# Side-chain substitutions in a minibinder for a Heimdallarchaeum 4Fe-4S binding protein

The target was a 4Fe-4S binding protein from the archaeon Heimdallarchaeum, or possibly one domain of it. Its site combined a largely nonpolar helical face near the C terminus with neighbouring strands and loops. The binder, a helical protein of 76 residues, met this surface with its first two helices.

Target sequence: MIGPGTANTRITGTWSHKKAFIDTEKCIKCLQCVFHCPEGTIHREEDIIKVDWSYCKACGVCINICPKSAISFITVKDIAEIISK

Starting binder sequence: GSSSKEEFLEIAAQGVFHLLDVAPKNGVSQNEVLRVAREVMKSGPKSPREFLDRVAKRLPPAVAAEAEAWVAENLG

Co-folded model of the target and the binder:
Amino acid sequence: MIGPGTANTRITGTWSHKKAFIDTEKCIKCLQCVFHCPEGTIHREEDIIKVDWSYCKACGVCINICPKSAISFITVKDIAEIISK
Amino acid sequence: GSSSKEEFLEIAAQGVFHLLDVAPKNGVSQNEVLRVAREVMKSGPKSPREFLDRVAKRLPPAVAAEAEAWVAENLG
Repeated sequence: MIGPGTANTRITGTWSHKKAFIDTEKCIKCLQCVFHCPEGTIHREEDIIKVDWSYCKACGVCINICPKSAISFITVKDIAEIISK
Repeated sequence: GSSSKEEFLEIAAQGVFHLLDVAPKNGVSQNEVLRVAREVMKSGPKSPREFLDRVAKRLPPAVAAEAEAWVAENLG
């Protein structure tokens, strides 16, 4: 199935913009984040639960509801730290 | 440190950020992208272009194509 709402817009702007990041290794696909996201930005597509970063408002609801703590905020600054280890 | 070293890492991370956005749309886990990016960084690339080129070679073709497009648009 092709999702017509998928955004291909590059994220521009500041280092401090944060987006919800889902660790698919920890995710048990319980769909709590999909159900509770107030912006409807989290969707299941086959075996992947994804956040459409174009619509994510970084509210934190998904992080608080996830039973496996599989969701976190990530920024370009966080990535720089991760890849430089 | 050097400002050019910090700039290199910032640009590399921006490229990886883009790949984290597009990888799940193409059936590739974000953790795999991060693991590959860390491995490539350890290999000592000399530029953000070289870094992202090496990352692209280690990822499935659909994500590799997105990395190449990002490089062309942003580093070309």

None of these binders was made or assayed; all structures and binding effects are predictions. Substitutions always refer to the binder. Each variant was built on and compared with the best design so far, termed the parent.

## H18D

His18, in the binder's first helix, had no stable contact with the target. The model suggested that H18D left affinity about where it was, and the parent was retained. Aspartate found no partner either, which probably explains why the added charge mattered little.

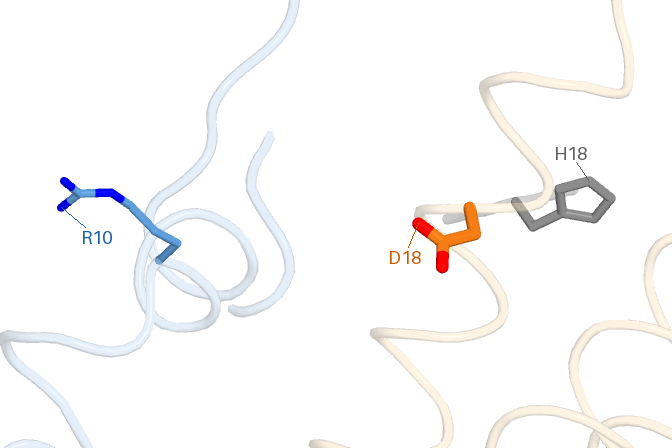
H18D near target Arg10, with the old side chain in gray, the new one in orange and the target's residues in blue. Throughout, dashed lines are the polar contacts of just the one model drawn; the text counts only contacts that most of the models share.

## L9V

Leu9, in the first helix, rested against target Ala80, Ile83 and Ser84. For predicted binding, L9V was inconsequential, and it was not kept. The shorter valine lost Ser84 but still reached Ala80 and Ile83, which apparently sufficed.

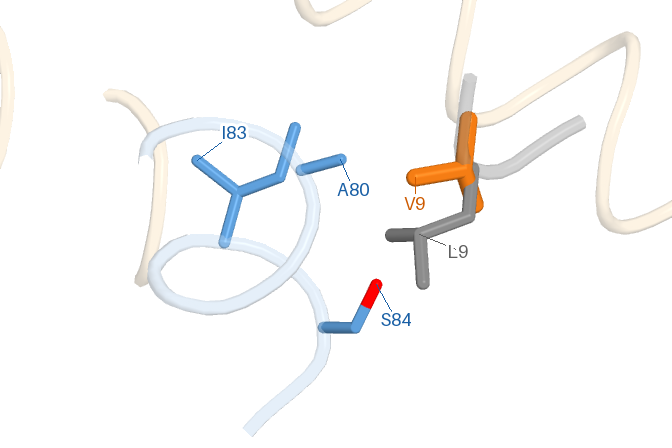
L9V with target Ala80, Ile83 and Ser84.

## L34I

Leu34, in the second helix, lay against target Phe21. Set against the parent, the L34I variant was practically indistinguishable in predicted binding, and leucine stayed. Isoleucine left Phe21 and only grazed target Ile82, suggesting that this particular ring contact contributed little.

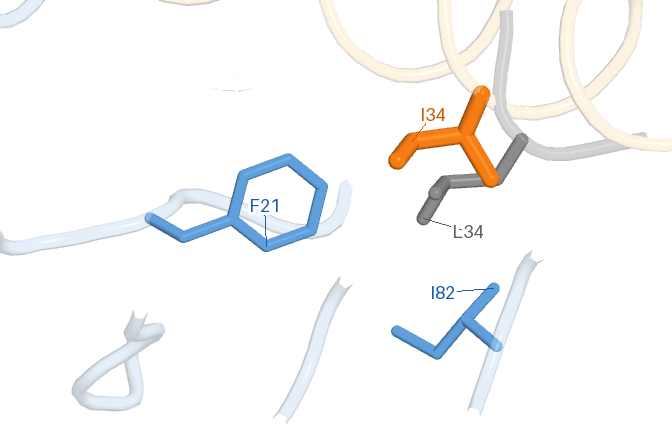
L34I with target Phe21 and Ile82.

## A12V and A37L

Ala12 in the first helix and Ala37 in the second both brushed target Ile83. Together, A12V and A37L counted as a predicted loss and were discarded. Val12 remained marginal and Leu37 packed against Ile83, but binder Arg38 lost both Ile83 and its hydrogen bond to the target's Ile82 backbone. Binder Gln14 also left target Val76. The added bulk may have displaced better contacts, although neither substitution was isolated.

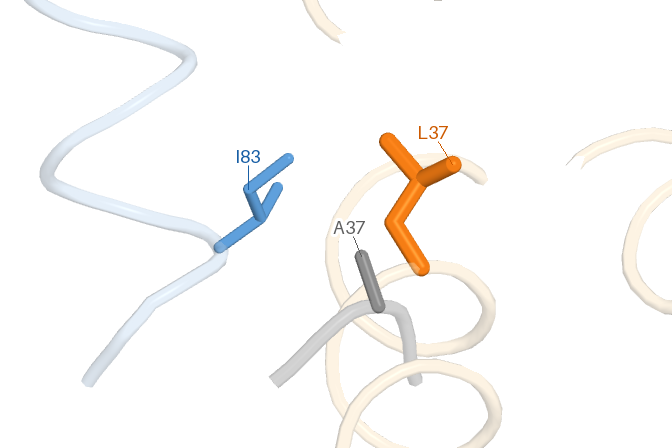
A37L with target Ile83.

## H18M

H18M placed a nonpolar side chain where His18 had lacked a lasting partner. The calculations put the variant about level with the parent, which was retained. Methionine likewise stayed unengaged. Binder Gln14 gained packing and a backbone hydrogen bond at target Ile11, while binder Leu9 lost target Ile83. As with aspartate, position 18 seemed to matter little.

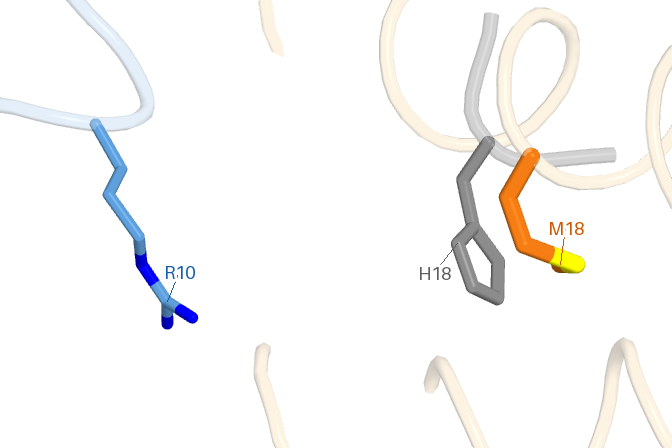
H18M near target Arg10.

## K25E and A37Y

Lys25, in the first helix, lightly touched target Lys50, and Ala37 lightly touched target Ile83. The model suggested that K25E with A37Y left affinity far lower than before, and the pair was dropped. No reliable bound arrangement emerged, so contacts could not explain the result. Crowding by tyrosine would be consistent with the earlier Leu37 variant, but the glutamate could not be excluded as a cause.

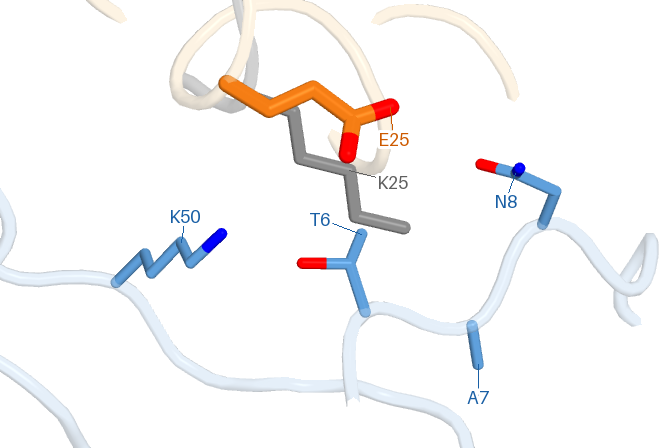
K25E, laid onto the parent's pose, with target Thr6, Ala7, Asn8 and Lys50.

## L20R

Leu20, in the first helix, contacted target Trp53 and Ile79. For predicted binding, L20R was harmful, and leucine was retained. Arginine kept Ile79 and exchanged Trp53 for Phe21 as the binder shifted. New hydrogen bonds formed to the target backbone at Ile11 and Gly13, but binder Leu9 lost target Ile83 and Ser84. A charged group was probably a poor match for these hydrophobic surroundings.

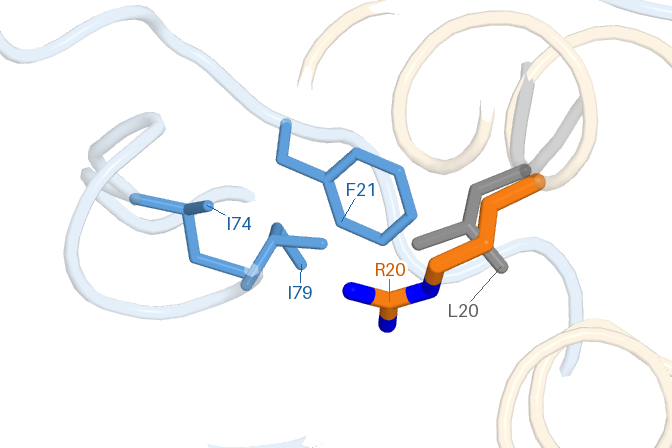
L20R with target Phe21, Ile74 and Ile79, the parent laid onto the variant's pose.

## F17L and N74K

Phe17, in the first helix, lay against target Trp53, Thr75, Val76 and Ile79, while Asn74, in the fourth, grazed target Arg10. Compared with the parent, the variant carrying F17L and N74K was superior in predicted binding and became the new parent.

Leu17 contacted target Lys19 and Trp53, and Lys74 had no persistent partner. The binder shifted, so that its Asp21 formed a salt bridge with target Lys50, its Val16 reached Ile83, and its Leu20 moved from Ile79 to Phe21. Binder Leu9 lost Ile83 and Ser84. The smaller residue at 17 may have let the helix settle more favourably, though its effect was not separated from that of N74K.

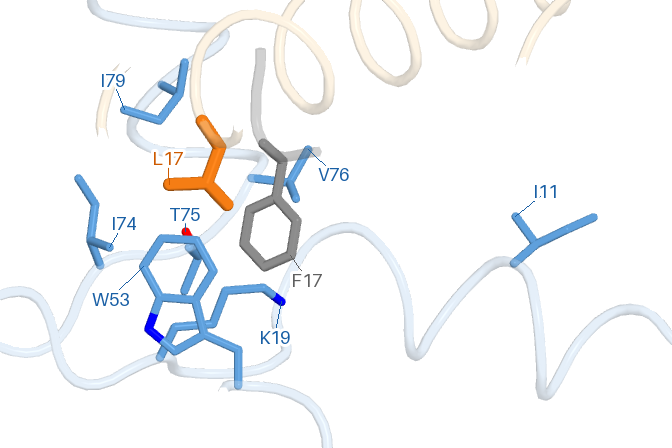
F17L with target Lys19, Trp53, Thr75, Val76 and Ile79.

## L17M and R38L

Leu17 touched target Lys19 and Trp53. Arg38, in the second helix, donated a hydrogen bond to the target's Ile82 backbone and lay against Ile83 and Lys85. L17M with R38L amounted to a predicted setback and was not kept.

Methionine additionally reached target Thr75, Val76 and Ile79, whereas Leu38 kept only Ile83. In the shifted pose, binder Asp21 lost its salt bridge and binder Gln30 lost a hydrogen bond to the target's Ile22 backbone. Broader nonpolar contact apparently did not compensate for the missing polar bonds.

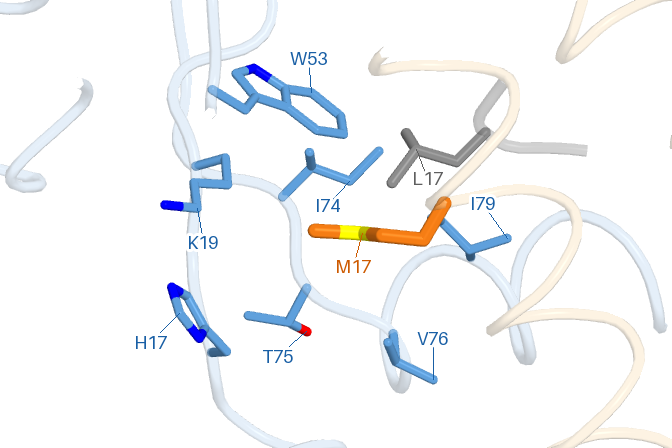
L17M with target Lys19, Trp53, Thr75, Val76 and Ile79.

## K25S

In the current parent, Lys25 held its positive charge close to that of target Lys50. The calculations placed K25S above the parent, and it was carried forward. Serine only skimmed target Ile48 and Lys50, while binder Leu34 gained contact with target Ile82. The benefit most likely came from relieving repulsion, since serine itself added little contact.

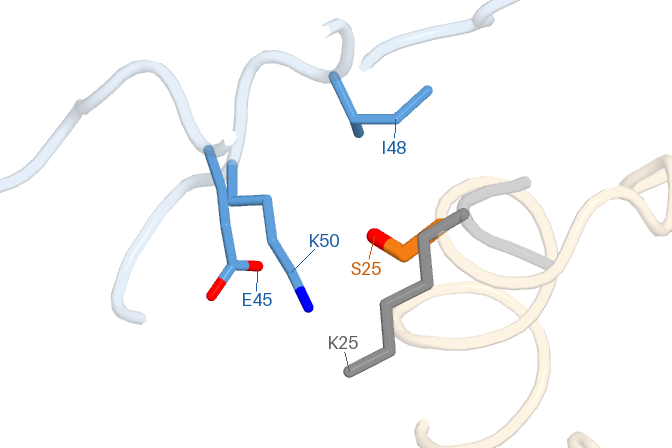
K25S with target Glu45, Ile48 and Lys50.

## E10L, Q14E, V16A and M41Y

In the first helix, Glu10 touched target Trp15, Gln14 touched Val76, and Val16 touched Ile79 and Ile83. Met41, in the second, also lay on target Ile83. The model suggested that E10L, Q14E, V16A and M41Y together left affinity higher than before, and this variant became the parent.

Leu10 packed against target Trp15 and Lys77, while Glu14 kept Val76 and formed a hydrogen bond with Trp15. Ala16 only grazed Ile79, and Tyr41 lay against Ser84. Binder Leu9 regained target Ala80, Ile83 and Ser84, although binder Ala13 lost Val76 and binder Leu34 lost its packing on Ile82. Pairing nonpolar cover with a hydrogen bond at the tryptophan was a plausible benefit, but no single substitution could be credited.

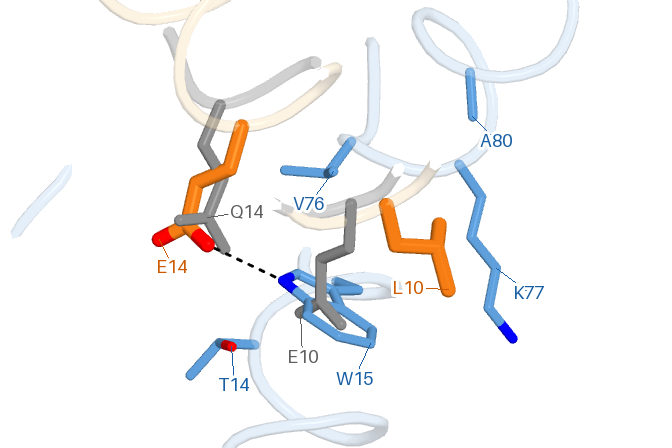
E10L and Q14E with target Thr14, Trp15, Val76, Lys77 and Ala80.

## Q30V

Gln30, in the second helix, rested on target Phe21 and Thr24, and formed hydrogen bonds with the backbone of Ile22 and Thr24 and with the Thr24 side chain. For predicted binding, Q30V was severely harmful and was rejected. Valine kept only Phe21, and binder Pro24 lost target Ile48. Glutamine's amide can both donate and accept hydrogen bonds, and losing that capacity probably explained the decline.

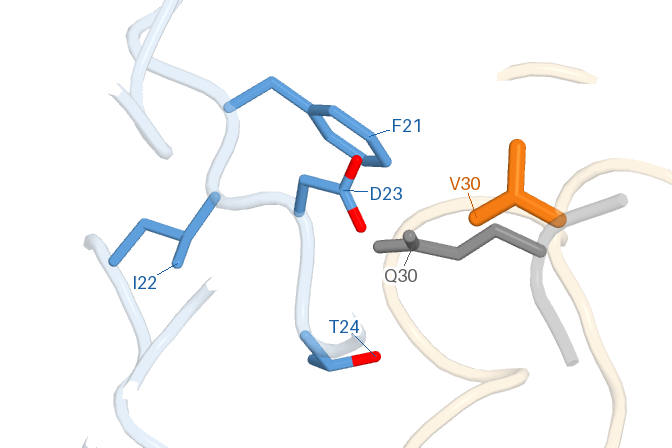
Q30V with target Phe21, Ile22, Asp23 and Thr24.

## L10M and Q30R

Leu10 contacted target Trp15 and Lys77, and Gln30 bonded to target Ile22 and Thr24. Set against the parent, the variant with L10M and Q30R was far inferior in predicted binding and was discarded. Met10 exchanged Lys77 for Val76. Arg30 preserved Phe21 and the Ile22 backbone bond but lost Thr24, and binder Asp21 lost its bonds to target Lys50. Arginine, longer and only a donor, probably could not replace the amide, though L10M may also have contributed.

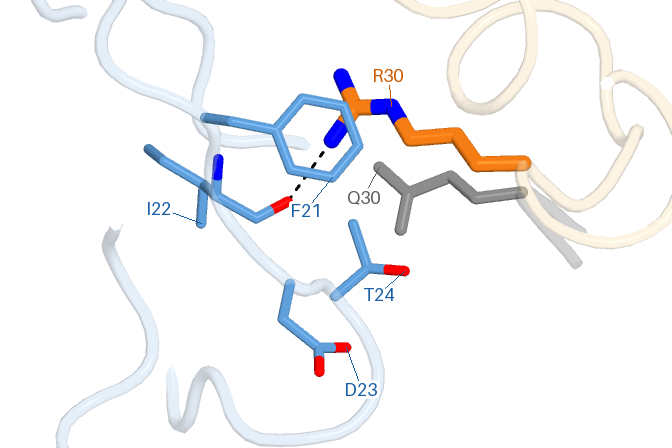
Q30R with target Phe21, Ile22, Asp23 and Thr24.

## L9E, I11Q, Q30P and Y41K

Leu9 lay on target Ala80, Ile83 and Ser84, Ile11 on Trp15, and Tyr41 on Ser84, while Gln30 bonded to Ile22 and Thr24. L9E, I11Q, Q30P and Y41K together counted as a heavy predicted loss, and the parent stood.

Glu9 traded its packing for a hydrogen bond to target Ser84, Gln11 disengaged, and Lys41 touched Ile83. Pro30 kept only Phe21. Losing the glutamine's bonds could have been enough, but the reduced nonpolar contact and a proline within a helix were also possible causes.

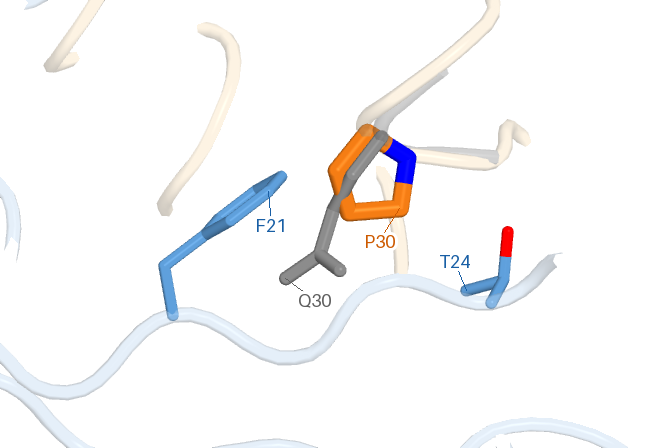
Q30P with target Phe21 and Thr24, the parent laid onto the variant's pose.

## I11V, A12Q, L20K and L34Y

Ile11 contacted target Trp15, and Leu20 contacted Phe21 and Ile79. Ala12 and Leu34 merely brushed target Ile83 and Ile82, respectively. The calculations placed the combination of I11V, A12Q, L20K and L34Y far below the parent, and it was dropped. No dependable pose was obtained, leaving the cause unresolved. A charge at position 20 was one suspect, given the result with L20R.

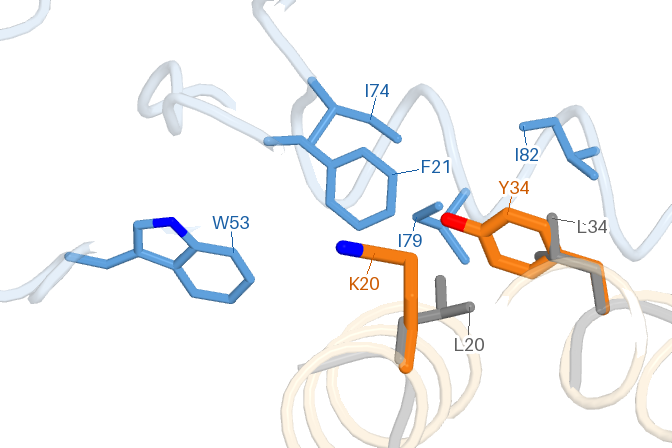
L34Y and L20K, laid onto the parent's pose, with target Phe21, Trp53, Ile79 and Ile82.

## A16F and L17F

Ala16 grazed target Ile79, and Leu17 by now contacted Lys19, Trp53, Val76 and Ile79. The model suggested that A16F with L17F left affinity much lower than before, and neither was kept. Phe16 reached target Ile83, and Phe17 had the same partners as leucine. However, binder Leu9 lost target Ala80, Leu10 lost Trp15, and Leu20 moved from Phe21 to Trp53. The adjacent rings may have prevented the helix from seating as before.

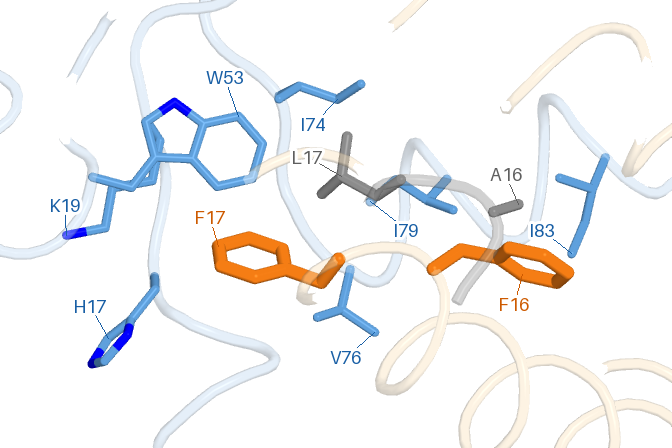
L17F and A16F with target Lys19, Trp53, Val76, Ile79 and Ile83.

## L10N, A16S, L17F and F51L

Leu10 lay on target Trp15 and Lys77, and Leu17 on Lys19, Trp53, Val76 and Ile79. Ala16 skimmed target Ile79, and Phe51, in the third helix, skimmed Ile83. For predicted binding, L10N, A16S, L17F and F51L were jointly very harmful, and the parent was retained.

Asn10 only brushed target Val76, Ser16 remained marginal, and Leu51 had no lasting contact. Phe17 kept leucine's partners, but binder Leu20 again moved from target Phe21 to Trp53, and binder Asp21 lost its bonds to Lys50. The repeated movement hinted that phenylalanine at 17 disturbed its neighbours, although that substitution was never made alone.

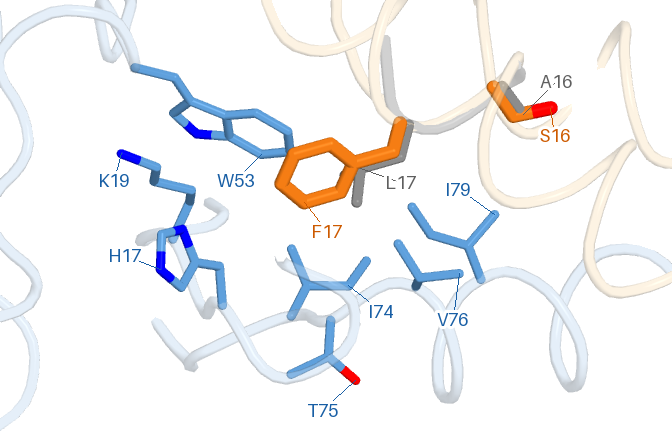
L17F and A16S with target Lys19, Trp53, Val76 and Ile79, the parent laid onto the variant's pose.

## Q30M

Q30M placed a nonpolar side chain of similar length where Gln30 bonded to target Ile22 and Thr24. Compared with the parent, the variant was far inferior in predicted binding and was rejected. Methionine kept Phe21 but formed no hydrogen bonds, and a new contact between binder Leu10 and target Val76 did not compensate. Together with Q30V, this indicated that the position needed the amide's chemistry as well as its reach.

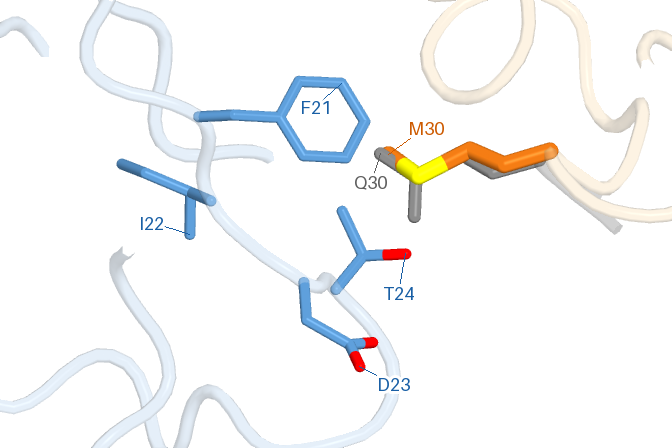
Q30M with target Phe21, Ile22, Asp23 and Thr24.

## L20K and Y41S

Leu20 packed against target Phe21 and Ile79, and Tyr41 against Ser84. L20K with Y41S amounted to a large predicted loss and was discarded. The model found no convincing pose, so no contacts could be compared. Every variant with a positive charge at position 20 had fared worse, which implicated the lysine, though removing the tyrosine ring may have added to the effect.

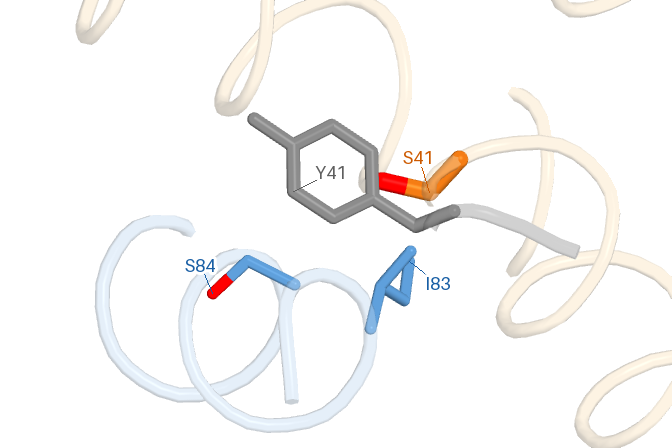
Y41S with target Ile83 and Ser84.

## The final design

The best design carried E10L, Q14E, V16A, F17L, K25S, M41Y and N74K. Its interface was modelled with confidence, and its predicted binding was far better than that of the starting binder.

Final binder sequence: GSSSKEEFLLIAAEGALHLLDVAPSNGVSQNEVLRVAREVYKSGPKSPREFLDRVAKRLPPAVAAEAEAWVAEKLG

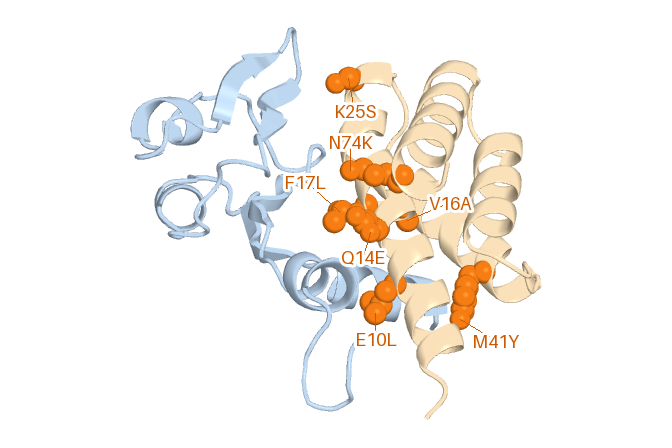
The whole final complex, with the target in pale blue, the binder in pale orange and the side chains that differ from the start as orange spheres.

## What the target wants from a binder

The predictions favoured a mostly aliphatic face on the binder's first helix. Leu9 and Ala13 covered the target's C-terminal helix, Leu17 lay among target Lys19, Trp53, Val76 and Ile79, and Leu20 bridged Phe21 and Ile79. Target Trp15 was met by binder Leu10 and Ile11 and by a hydrogen bond from Glu14, while binder Tyr41 covered target Ser84. The support for positions 10, 14, 17 and 41 came only from combined substitutions.

Polar contacts completed the interface. The clearest predicted requirement was glutamine at binder position 30, bonded to target Ile22 and Thr24. Binder Asp21, paired with target Lys50, and binder Arg38, bonded to the Ile82 backbone, also appeared worth preserving. At position 25, a small neutral serine was preferred to lysine.

The predictions argued against replacing Gln30 or placing a positive charge at position 20 or 25. Less certainly, they disfavoured bulky residues at 12, 16 and 37 and an aromatic ring at 17. Position 18 tolerated both charged and nonpolar replacements, and conservative changes at 9 and 34 made little difference in the starting design.